# Substitutions in a minibinder against a Paraburkholderia NIPSNAP protein

The target was a NIPSNAP protein from Paraburkholderia, or possibly one domain of it: MFYELRTYICTPGRLHAVAERFEHPVLGIFHELGIQTIGFWTTEADSKSELIYLLKWNSEAERAEKMGAFLKDPRWLEAKLSSERDGPIVESFSAKTLTPTTFSALR

The starting binder was: DPYLFGLDLDDFDFNDREDVYRIFDHVMALKALLEEMKAQGAPDAEYQEIKSAIPEFYAALAEILPEQ

All structures and binding effects here were computed rather than measured, so they may be mistaken.

## Y to L at position 58, Q to N at position 68

Predicted affinity decreased. Binder Y58 had rested against target P74, L77 and E78 and hydrogen-bonded to E78, whereas leucine reached only P74. At the binder's tail, N68 traded hydrogen bonds to target R6 and R21 for contact with Y8. Either loss could have mattered.

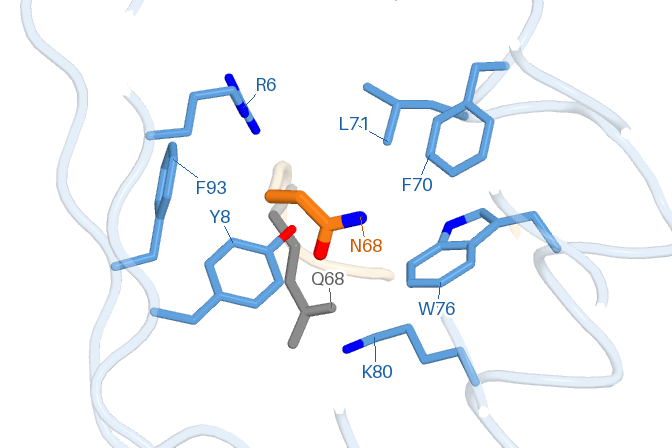
Q to N at position 68 near target R6, Y8 and K80, with the old side chain gray, the new one orange and target residues blue. Throughout, dashed lines are the polar contacts of just the one model drawn; the text counts only contacts that most of the models share.

## V to F at position 20, Y to F at position 21

This mutant ranked far lower than the parent sequence. Binder F21 still lay against target L81 and R85, but lacked tyrosine's hydrogen bonds to the backbone of L81, E84 and R85. The missing hydroxyl was a likely cause, although the bulkier binder F20, which made no lasting target contact, may have contributed.

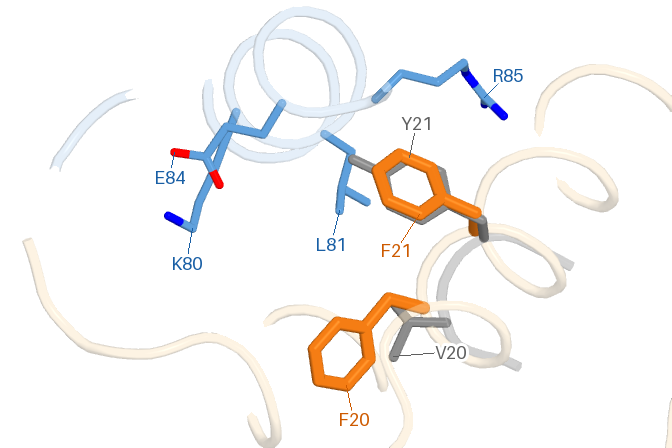
V to F at position 20 and Y to F at position 21, with target L81, E84 and R85.

## R to Y at position 17, Y to L at position 58, E to W at position 67

The predicted effect was strongly negative. Binder Y17 lost arginine's hydrogen bonds to the backbone of target E84 and R85, and binder L58 lost hold of target E78. The new tryptophan spread across target R6, M67 and L71, where glutamate had met only L71, but that apparently could not compensate.

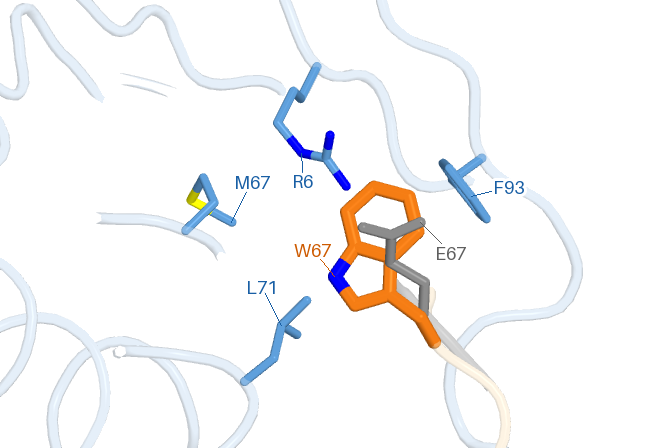
E to W at position 67, with target R6, M67 and L71.

## L to R at position 33, E to Q at position 56

Predicted affinity increased, and this mutant became the parent sequence. Neither position engaged the target before or after, though binder F24 gained contact with target R85. Swapping a possibly exposed leucine for a charged residue may have suited the binder's fold, but the contacts offered no direct explanation.

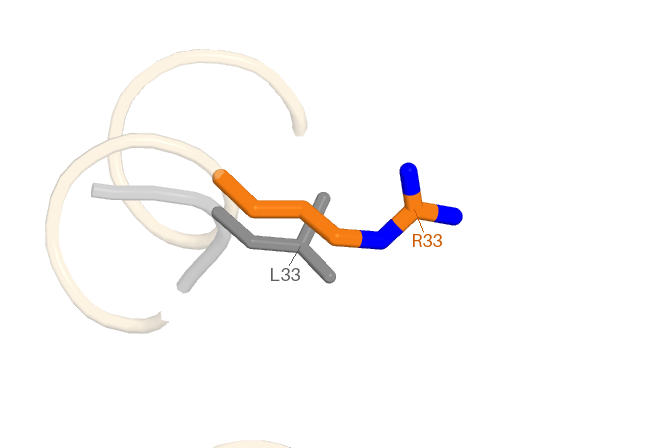
L to R at position 33, with no target residue near enough to draw.

## F to Y at position 12, L to A at position 34, Q to N at position 68

This combination was predicted to bind worse. Binder positions 12 and 34 stayed off the interface, while N68 used its backbone to bond to target R21 and K80, replacing glutamine's links to R6 and R21. Shrinking L34 might have loosened the binder's own packing, but the effects could not be separated.

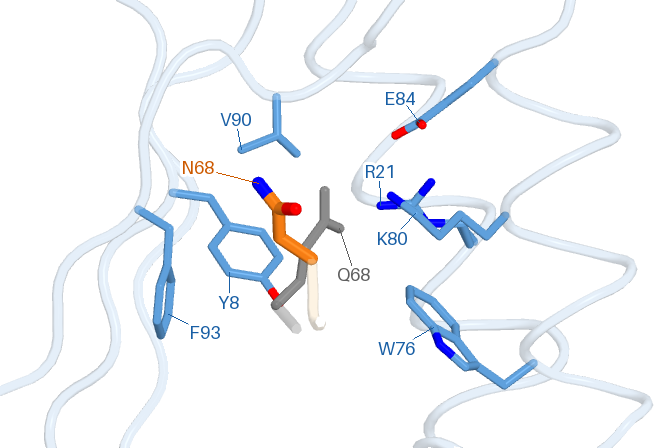
Q to N at position 68, with target Y8, R21 and K80.

## P to D at position 55, Y to L at position 58

Predicted affinity decreased sharply. Binder D55 picked up contact with target P74, and L58 kept P74 and L77, but tyrosine's packing and hydrogen bond with target E78 disappeared. Binder L61 also shifted from target L81 to L77, suggesting that the second helix sat differently.

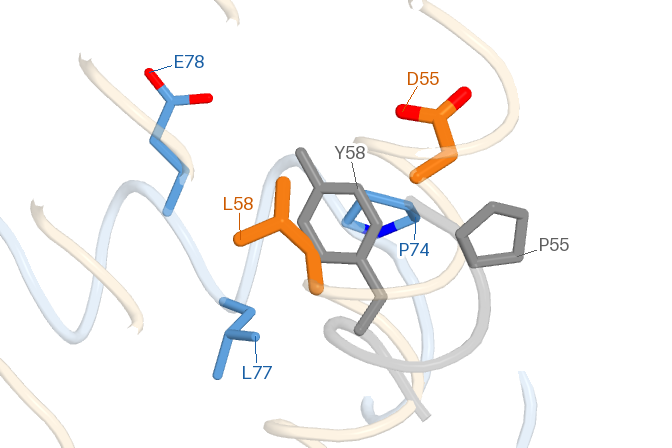
P to D at position 55 and Y to L at position 58, with target P74, L77 and E78.

## D to E at position 25, Y to L at position 58, P to G at position 66

The mutant ranked much lower. Binder E25 kept its negative charge but lost the salt bridge to target R85, L58 only grazed target K72 and L77, and position 66 remained marginal. Binder R17 and Y21 also lost hydrogen bonds to the target backbone, so the disruption involved both helices.

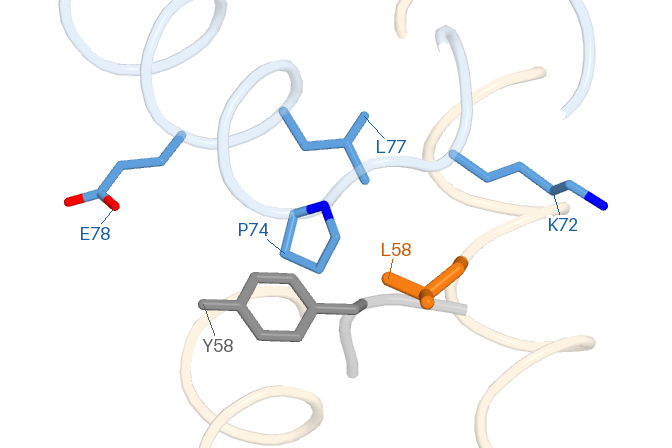
Y to L at position 58, with target K72, P74, L77 and E78.

## R to H at position 17, A to F at position 62, Q to N at position 68

The predicted effect was negative. Binder H17 bonded to the backbone of target R85 but not E84, perhaps because histidine is shorter than arginine. Binder F62 added target D73 and P74 to alanine's contacts, while N68 moved to target Y8 and F93. Binder L65 slid from target L81 to L77, so the extra bulk may have displaced useful packing.

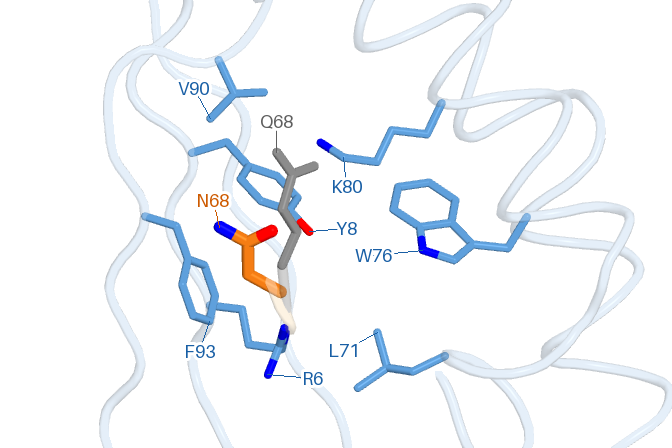
Q to N at position 68, with target R6, Y8 and F93.

## A to S at position 59, A to I at position 60, P to G at position 66

This mutant ranked higher and became the parent sequence, retaining R33 and Q56. Binder S59 and I60 had no persistent target contact, and G66 brushed target L71 where proline had brushed K80. Binder Q68 even lost its backbone hydrogen bond to target R6. Glycine may have let the tail settle more easily, but the contacts did not explain the gain.

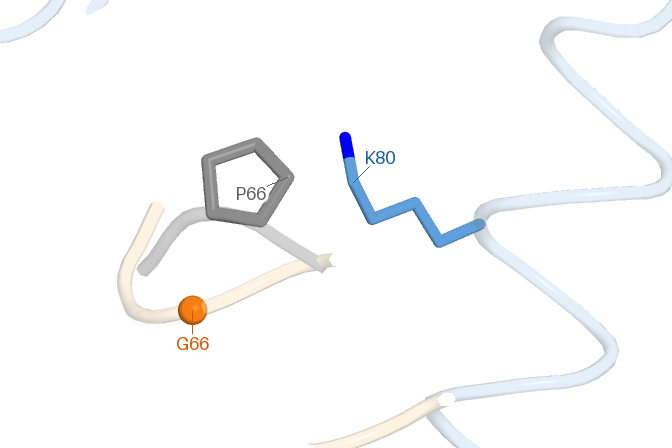
P to G at position 66, with target K80.

## P to S at position 2, D to L at position 25, Q to N at position 68

A large decrease in predicted affinity followed. Uncharged binder L25 could not form the salt bridge with target R85, and binder R17 and Y21 lost some of their bonds to the target backbone. Position 2 stayed off the interface, while N68 engaged target Y8, K80 and F93. Aspartate 25 therefore seemed to support the surrounding polar network.

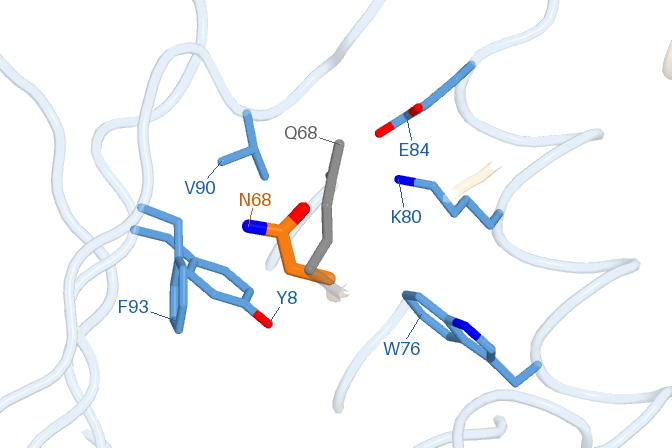
Q to N at position 68, with target Y8, K80 and F93.

## P to D at position 55, Y to L at position 58, Q to N at position 68

This mutant was predicted to bind far worse. Binder D55 gained a salt bridge to target K72, and N68 hydrogen-bonded to target R21 and K80. However, L58 retained only target P74, and binder Y21 lost its bonds to the backbone of target E84 and R85. New peripheral contacts seemed a poor exchange for central ones.

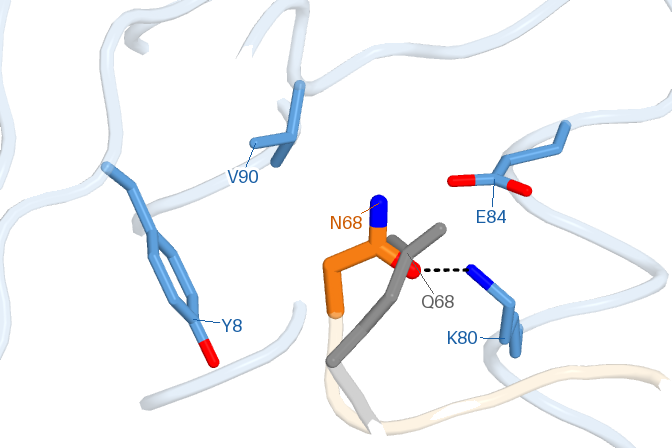
Q to N at position 68, with target K80, E84 and V90.

## P to D at position 55, Q to N at position 68

Predicted affinity was essentially unchanged, and the parent sequence was kept. Binder D55 found no steady partner, and N68, like glutamine, only skimmed the target. This mutant differed from the previous one solely by retaining Y58, which tied that large drop to the leucine.

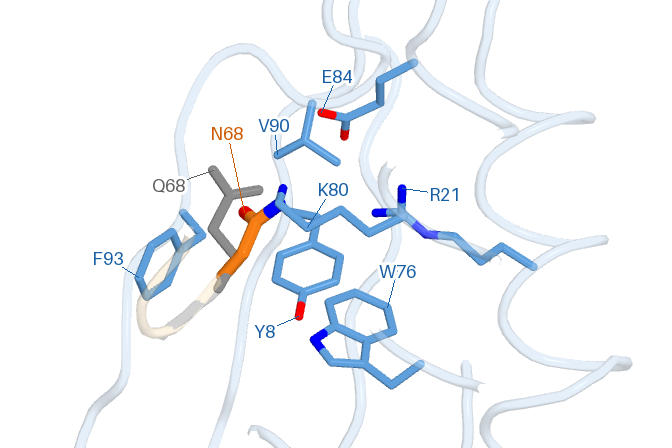
Q to N at position 68, with target W76 and K80.

## Y to M at position 58, A to S at position 62, L to W at position 65

The predicted effect was large and negative. Binder M58 covered target P74 and L77 but missed E78, suggesting again that hydrophobicity alone could not replace tyrosine. Binder S62 kept only a faint touch on target L77, and W65 held target L81 but lost K80, so each substitution could have contributed.

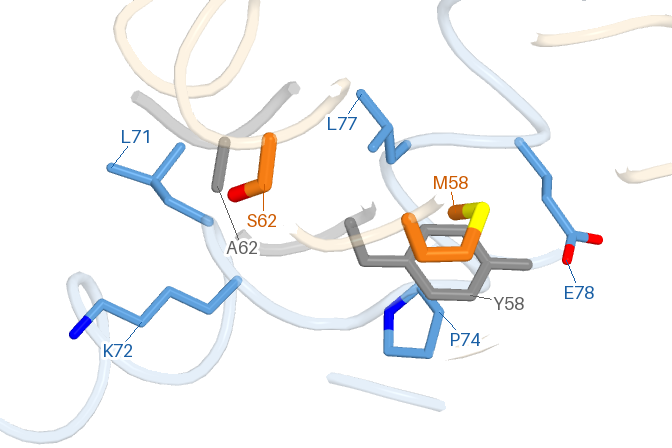
Y to M at position 58 and A to S at position 62, with target K72, P74, L77 and E78.

## Y to L at position 58, Q to N at position 68, on the updated parent sequence

Here the pair ranked far lower. Binder L58 met target P74 and L77 without reaching E78, and binder A62 lost target K72. N68 bonded through its backbone to target K80 and lay against F93. Since asparagine had been tolerated alongside D55, losing tyrosine was the likelier cause.

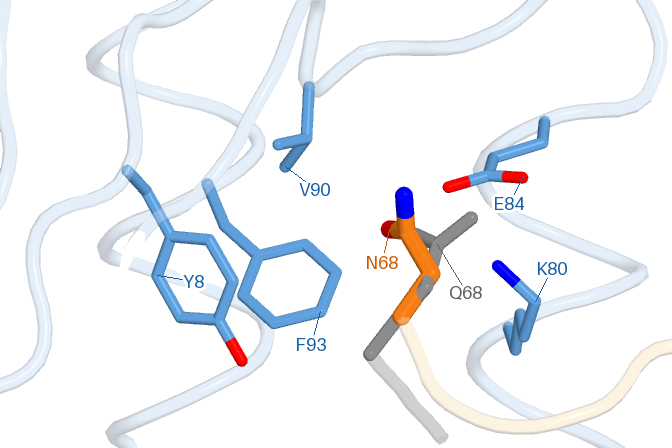
Q to N at position 68, with target Y8, K80 and F93.

## K to R at position 38, P to D at position 55

The mutant ranked about level with the parent sequence and was not carried forward. Neither binder position held a stable target contact before or after. Arginine preserved lysine's positive charge, and aspartate at position 55 again appeared tolerable when Y58 was present.

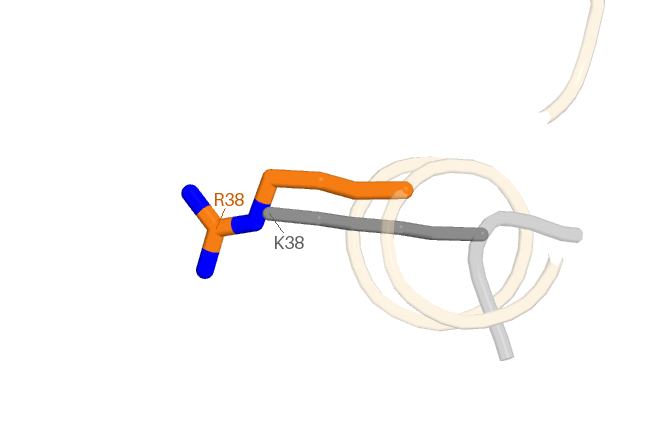
K to R at position 38, with no target residue close enough to show.

## D to Q at position 25, L to W at position 65

Predicted affinity decreased steeply. The complex could not be modelled reliably, so the new contacts were unknown. In the parent sequence, binder D25 had paired with target R85, and binder L65 had fitted against target K80 and L81. Removing the charge or adding a bulky ring could plausibly have upset that arrangement.

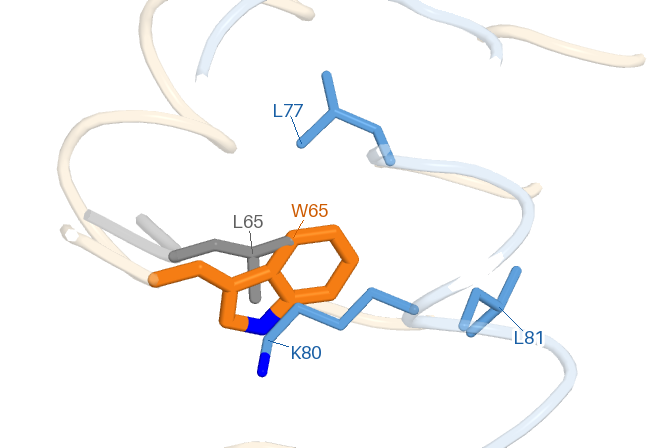
L to W at position 65, with target L77, K80 and L81.

## Y to F at position 21, A to S at position 62, Q to L at position 68

These substitutions had a negative predicted effect. Binder S62 added a hydrogen bond to the backbone of target L71, and L68 found hydrophobic partners in target M67, F70 and W76. But binder F21 again lacked tyrosine's hydrogen bonds, and binder E67 lost a salt bridge to target R6. This fitted a role for the Y21 hydroxyl without isolating it.

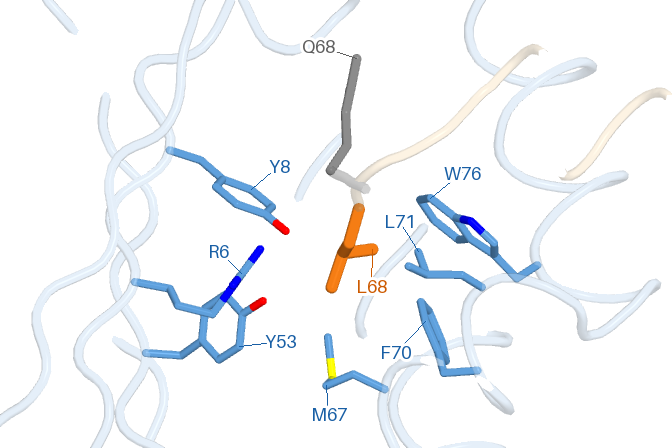
Q to L at position 68, with target M67, F70 and W76.

## The final sequence and what the target favored

The best design carried L to R at position 33, E to Q at position 56, A to S at position 59, A to I at position 60 and P to G at position 66. It ranked far higher than the start, with a confidently modelled interface.

Its sequence was: DPYLFGLDLDDFDFNDREDVYRIFDHVMALKARLEEMKAQGAPDAEYQEIKSAIPQFYSILAEILGEQ

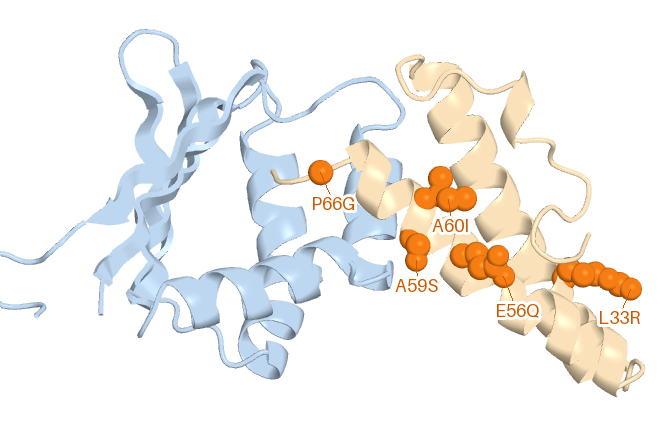
The whole final complex, with the target pale blue, the binder pale orange and side chains that differ from the start as orange spheres.

The predictions favored preserving the central contacts, with gains coming from grouped substitutions outside them. The clearest preference was for tyrosine at binder position 58, offering a ring for target P74 and L77 and a hydroxyl for E78. Around target E84 and R85, the favored binder residues were R17 and Y21 as hydrogen-bond donors to the backbone, and the short, acidic D25 as a partner for R85, though none was tested alone.

Hydrophobic binder F24, M28, L61 and L65 covered the target helix around E78 and L81, with small A62 beside target K72 and L77. Binder K31 and E67 added salt bridges to target E78 and R6, respectively. The predictions argued against leucine or methionine at position 58 and, more tentatively, against phenylalanine at 21, replacing R17 or D25, and tryptophan at 65. Extra contacts at the tail never made up for losing the central hydrogen bonds.